Designing a minibinder against an archaeal PUA domain

A tyrosine projects from a helix of the target, a PUA domain-containing protein from Sulfolobaceae, offering a broad aromatic ring tipped with a hydroxyl. Nonpolar and charged residues share its helix, and nearby loops and strands carry arginines and aspartates. The binder is a helical protein of 86 residues. Nothing here has been tested at the bench: all structures and effects on binding are computed.

Target: MRSEDLRYLVDVLRYQFGEEVAEVLSKALHESTVWRSPSTERIRNVYLNGKLLLVLRAQDNLFSLTPLSGELLAASLPWPKLRVVVREDVAKFIAEGRDVFCRHVVEVDRSLRGGDEAVAVSETGKLLAVGRMNVSGEEVRSYKRGVALSVRRGYAR

Starting binder: MLTRREIQRFAREVVRGMSLERQEAFIRVAIVAKRQGELERFFKGVGRKDRKLSPEAQRALSEGSEEELEALLEEIAREHRERERR

The tyrosine is the target's Tyr15. The binder's second helix lies along the target's Tyr8, Asp11, Val12 and Tyr15, while its third helix faces the loops and strands. Each mutant is made from, and compared with, the best design so far, initially the starting binder.

The first mutant is V29I+G45D+R48M. The binder's Val29 rests on the target's Asp11 and Val12, Gly45 grazes Tyr15, Asp60 and Leu62, and Arg48 forms a salt bridge with Asp116. Predicted affinity decreases sharply, and the binder cannot be placed reliably. Crowding, an aspartate near the target's Asp60 or loss of the bridge could each contribute.

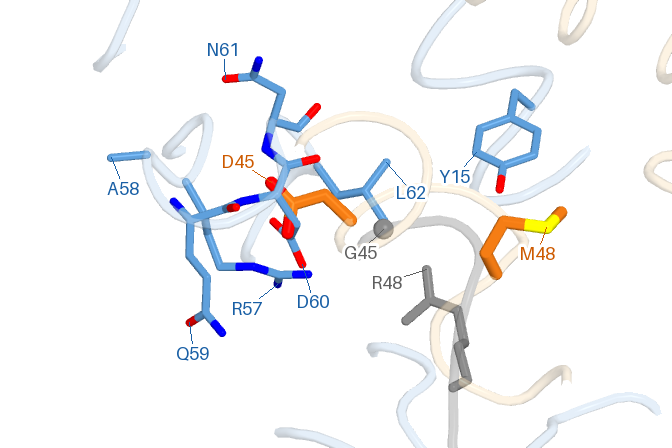
R48M and G45D overlaid on the earlier pose near the target's Tyr15, Asp60 and Leu62, with old side chains gray, new ones orange and target residues blue. Here and below, any dashes link polar atoms that lie close in one sampled model; some don't hold up in repeat predictions, and the text doesn't count them.

In R22E+R28F+D50S, the binder's Arg22 starts out hydrogen-bonded to the target backbone at Tyr15 and Gln16, Arg28 pairs with Asp11, and Asp50 lies against Arg113. The result is a decrease in predicted affinity. Phe28 packs against the target's Arg7, Tyr8 and Asp11, but Glu22 makes only glancing contacts and Ser50 none that persist. The added packing probably cannot repay the lost polar bonds.

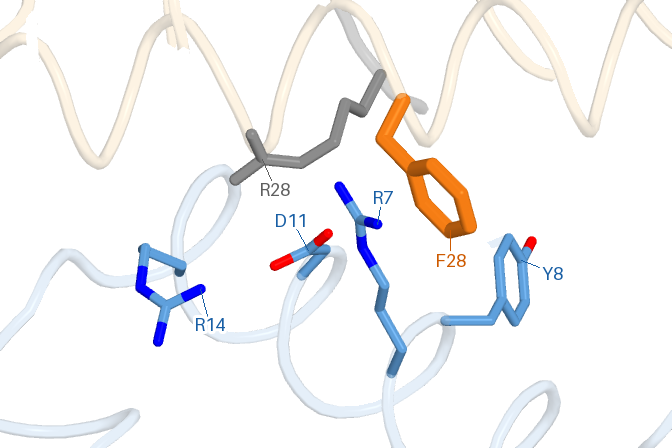
R28F beside the target's Arg7, Tyr8, Asp11 and Arg14.

V29A shortens the binder side chain that sits on the target's Asp11 and Val12. Predicted affinity decreases steeply, with no trustworthy model of the complex. Since nothing else changes, valine's branched, nonpolar bulk appears necessary, perhaps to fill the space between the two helices.

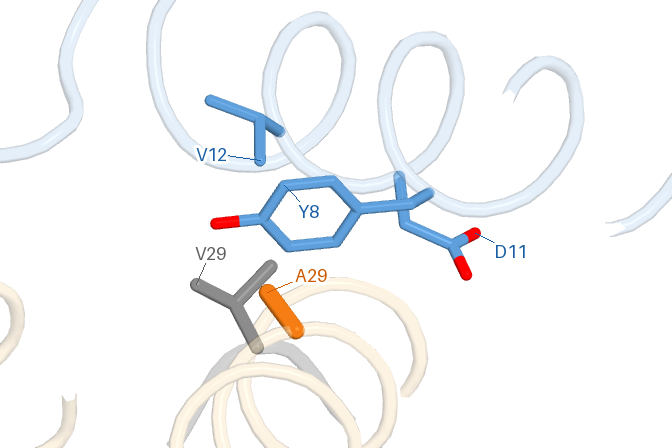
V29A facing the target's Tyr8, Asp11 and Val12.

R41I replaces a binder arginine that hydrogen-bonds to the target backbone at Ala58 and leans on Gln59 and Asp60. Predicted affinity is essentially unchanged. Isoleucine packs against the target's Asp60 and Asn61, suggesting that the hydrogen bond is dispensable or that this packing compensates.

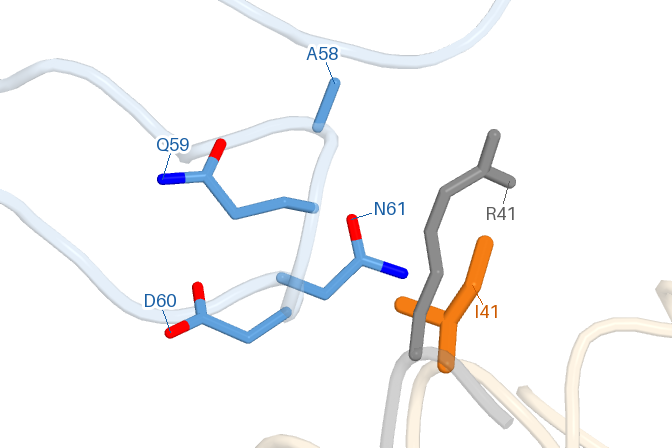
R41I beside the target's Ala58, Gln59, Asp60 and Asn61.

E21Q+F26R+K44E alters the binder's Phe26, which lies against the target's Tyr15, along with Glu21, which brushes Glu19, and Lys44, which brushes Gln59 and Asp60. A large decrease in predicted affinity follows, and the binding mode becomes uncertain. Exchanging an aromatic partner of Tyr15 for a charge is a plausible cause, though Glu44 might also repel the target's Asp60.

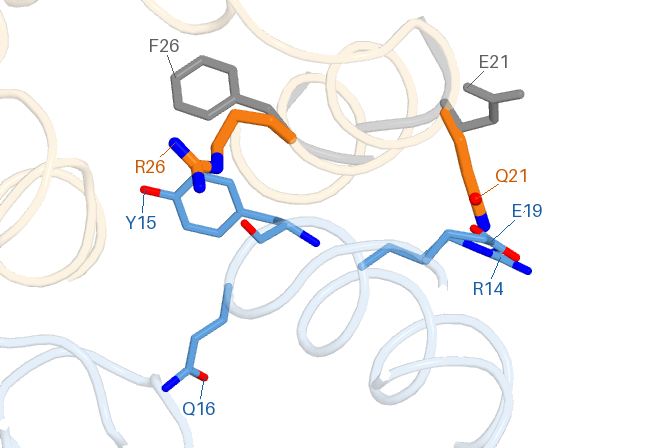
E21Q and F26R overlaid on the earlier pose near the target's Arg14, Tyr15, Gln16 and Glu19.

The binder's Gln36 touches the target's Arg42 and hydrogen-bonds to it through its own backbone. With Q36E, predicted affinity holds steady. The backbone bond, which needs no particular side chain, survives, and the new charge forms no salt bridge.

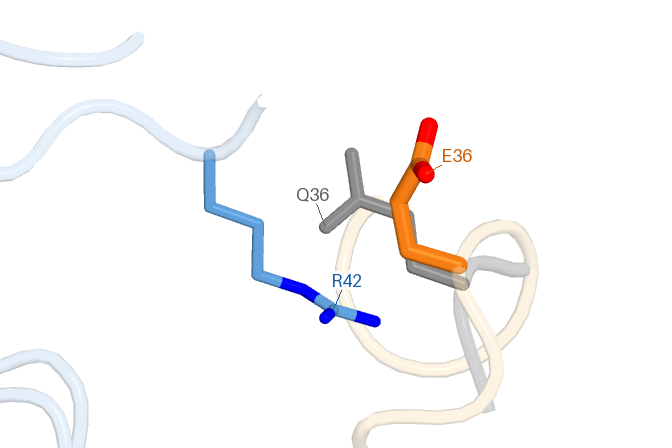
Q36E near the target's Arg42.

E38Q neutralizes a binder glutamate that forms a salt bridge with the target's Arg42 and a hydrogen bond with Asn61. There is little change in predicted affinity. Gln38 still packs against Arg42 but makes neither bond, so the charge seems optional.

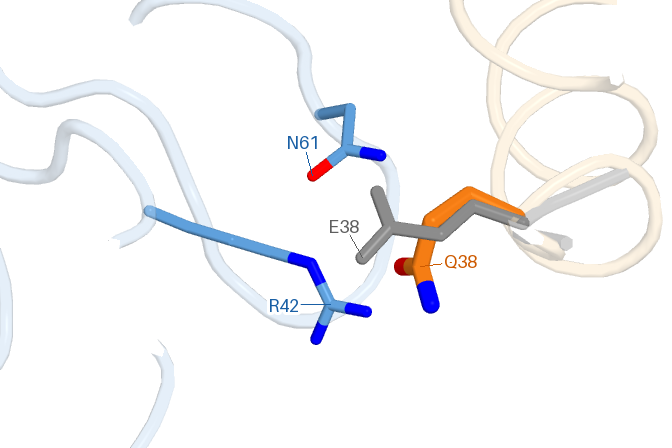
E38Q beside the target's Arg42 and Asn61.

E38M gives the same partner of the target's Arg42 and Asn61 a nonpolar side chain. Predicted affinity decreases. Methionine touches both residues without bonding to either. Because glutamine also loses those bonds and is tolerated, the likelier explanation is that this polar patch prefers a polar neighbor.

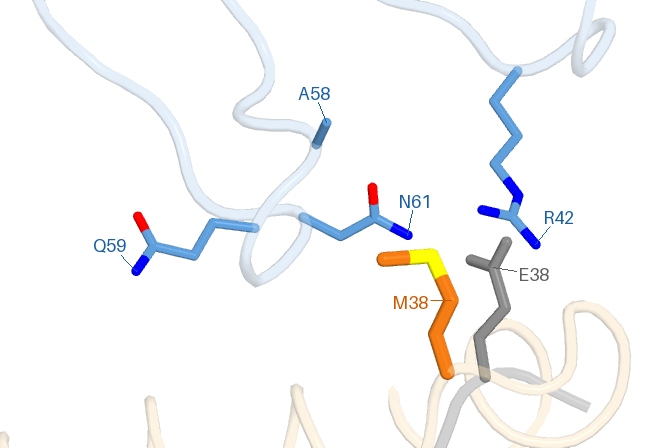
E38M among the target's Arg42, Ala58, Gln59 and Asn61.

R28W+E38V+G45L removes the binder's salt bridges to the target's Asp11 and Arg42 and enlarges the glycine near Tyr15, Asp60 and Leu62. Predicted affinity decreases greatly, and no dependable pose emerges. Both mutants that enlarge Gly45 behave this way, hinting at limited room, but neither isolates that mutation.

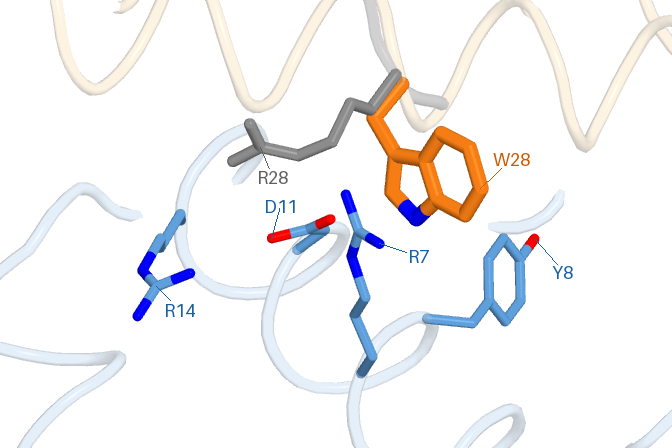
R28W near the target's Arg7, Tyr8, Asp11 and Arg14.

In E21R+Q36A+V46A, the binder's original Glu21 and Val46 only skim the target's Glu19 and Tyr15, respectively, while Gln36 contacts Arg42. The mutant shows decreased predicted affinity. Arg21 gains a salt bridge with the target's Glu19 and Ala46 a backbone hydrogen bond to Tyr15, but Ala36 nearly loses touch with Arg42. An exposed salt bridge may be worth less than the packing that two alanines give up.

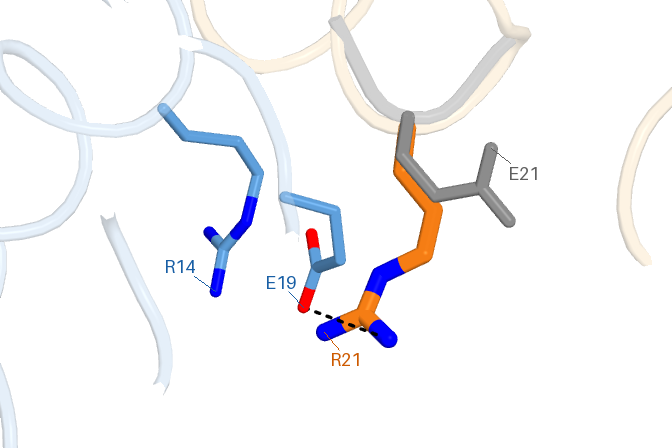
E21R near the target's Arg14 and Glu19.

Q36E+R41K+K52P revisits the binder residues touching the target's Arg42 and Ala58 to Asp60, and changes a loop lysine with no lasting target contact. Predicted affinity increases, making this the best design so far. Glu36 and Lys41 retain the hydrogen bonds to Arg42 and Ala58, and the binder's Asp50 gains one to Tyr15. Pro52 stays clear of the target but may stiffen its loop. Q36E was neutral alone, so the gain presumably involves the other mutations.

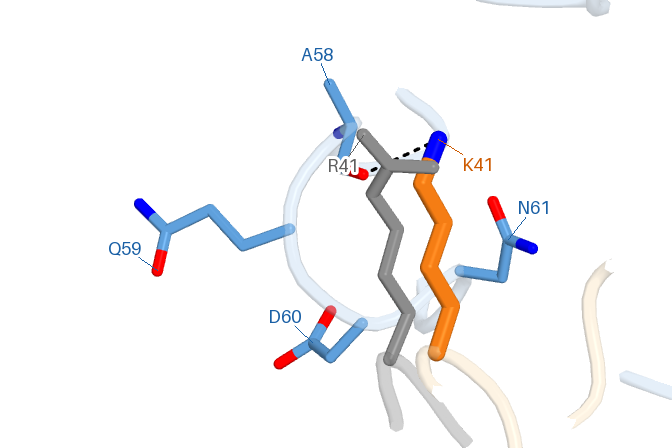
R41K beside the target's Ala58, Gln59, Asp60 and Asn61.

On this new background comes K41G+F43L+K49M. The binder's Lys41 bonds to the target's Ala58, Phe43 has no stable target contact, and Lys49 now lies against Tyr15 and Gln16, bonding to the Gln16 backbone and pairing with Asp116. Predicted affinity increases, and all three mutations are kept. Gly41 makes little contact, while Met49 packs against the target's Tyr15, Gln16 and Leu62. The binder's Met18 also reaches Tyr15, and Arg22 adds backbone bonds to Arg14 and Gln16. A more complete nonpolar surround for the tyrosine may explain the gain, although no single mutation can be credited.

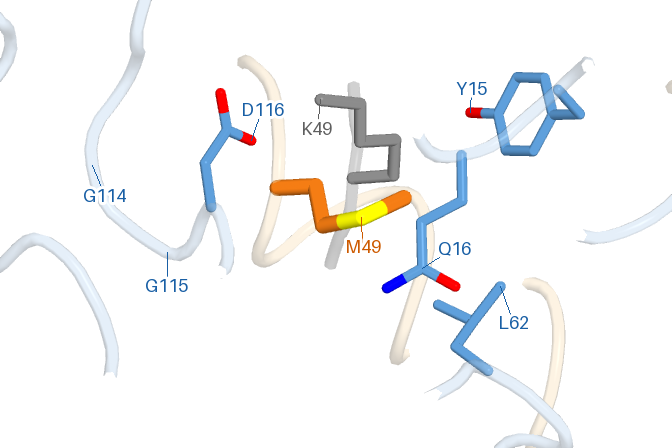
K49M among the target's Tyr15, Gln16, Leu62 and Asp116.

R28K+E36K+R48Y changes the binder's Arg28, paired with the target's Asp11, Glu36, resting on Arg42, and Arg48, now paired with Asp60. The decrease in predicted affinity is large. Lys28 touches Asp11 without a salt bridge, Lys36 loses contact, and Tyr48 lies against the target's Gly115 and Arg132. The lost charge pairs are likely contributors, as is a positive charge introduced near Arg42.

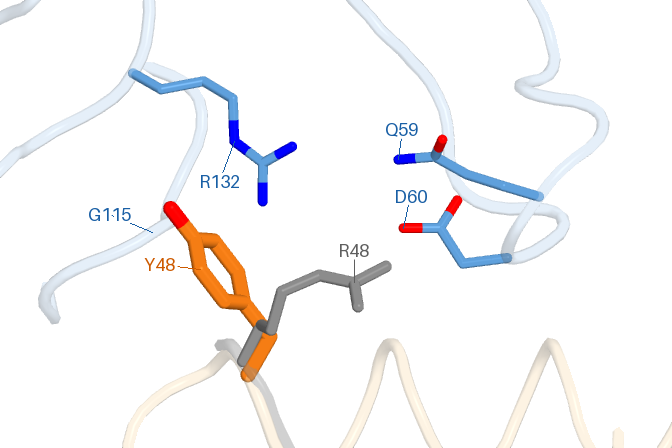
R48Y near the target's Gln59, Asp60, Gly115 and Arg132.

A25V+V32M+M49Q changes a set of nonpolar contacts: the binder's Ala25 on the target's Asp11 and Arg14, Val32 on Tyr8, and Met49 on Tyr15, Gln16 and Leu62. Predicted affinity decreases markedly. Val25 and Met32 keep their partners, with Val25 also reaching Tyr15, while Gln49 trades packing for hydrogen bonds to Gln16 and Arg113. The binder's Met18 leaves Tyr15 and Arg22 loses its recently added bonds. The larger side chains may pry the helices apart, or glutamine may cover the tyrosine poorly.

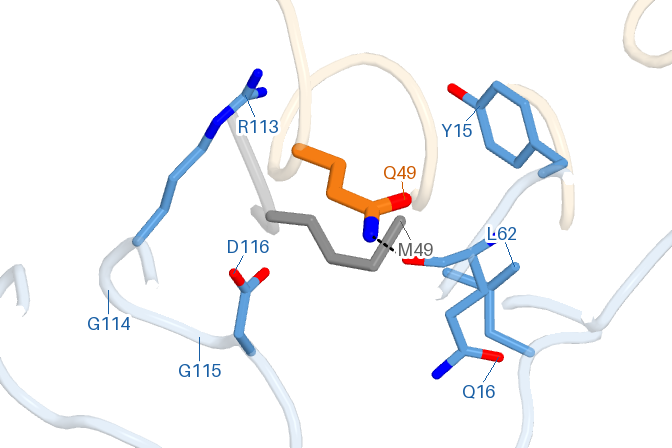
M49Q near the target's Tyr15, Gln16, Leu62 and Arg113.

R22Y replaces the binder arginine that hydrogen-bonds to the target backbone at Arg14, Tyr15 and Gln16 and touches Tyr15 and Gly18. Predicted affinity decreases drastically, leaving the binder's position unresolved. Arginine probably caps the free carbonyls at the end of the target helix, a task that suits neither tyrosine, with its lone hydroxyl, nor the negatively charged glutamate tried earlier.

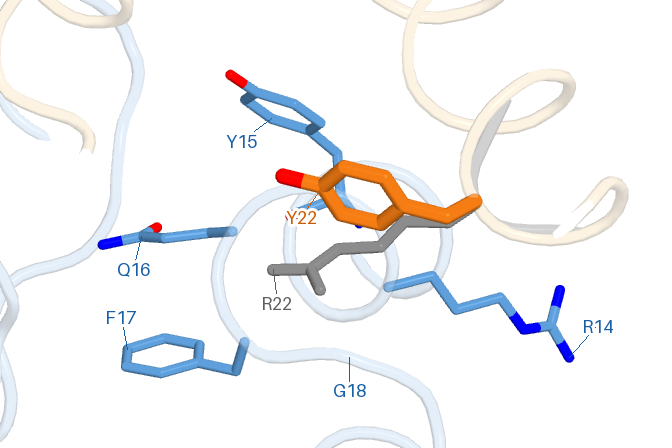
R22Y overlaid on the earlier pose beside the target's Arg14 through Gly18.

E24M changes a residue of the binder's second helix that has no persistent target contact. Predicted affinity increases, and the mutation is retained. Met24 also stays off the target, so contacts do not explain the gain; an effect on the binder's own helix is possible.

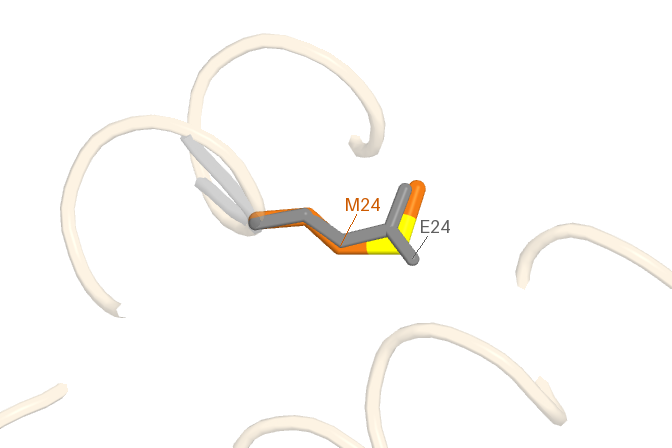
E24M, with no target residue close enough to be drawn.

This mutant, E24M+Q36E+R41G+F43L+K49M+K52P relative to the start, is the best overall. Its predicted affinity is far higher than the starting binder's, and its interface is modelled with confidence.

Final binder: MLTRREIQRFAREVVRGMSLERQMAFIRVAIVAKREGELEGFLKGVGRMDRPLSPEAQRALSEGSEEELEALLEEIAREHRERERR

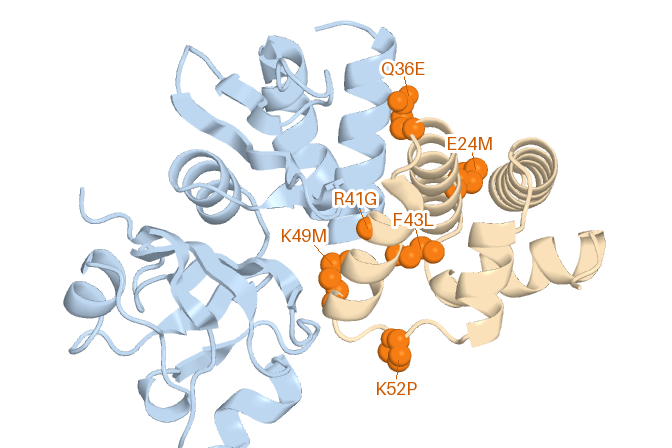
The final complex, with the target pale blue, the binder pale orange and side chains that differ from the start as orange spheres.

The predictions favor a binder that surrounds the target's Tyr15 with nonpolar side chains, here Val15, Met18, Phe26, Val46 and Met49, with Phe42 and Met49 covering the target's Leu62. The clearest requirements, each supported by a single mutation, are the binder's Arg22, bonding to the end of the target helix, and Val29, packing against Asp11 and Val12. Binder position 38 prefers a polar side chain beside the target's Arg42, whereas position 41 appears permissive.

Less certainly, since the evidence comes from combined mutations, the predictions favor arginines at binder positions 28 and 48 to pair with target aspartates, compact residues at 25 and 32, and glycine at 45. They argue against shrinking Val29, replacing Arg22, putting a nonpolar residue at 38, or giving up packing around the target's Tyr15 for extra polar bonds.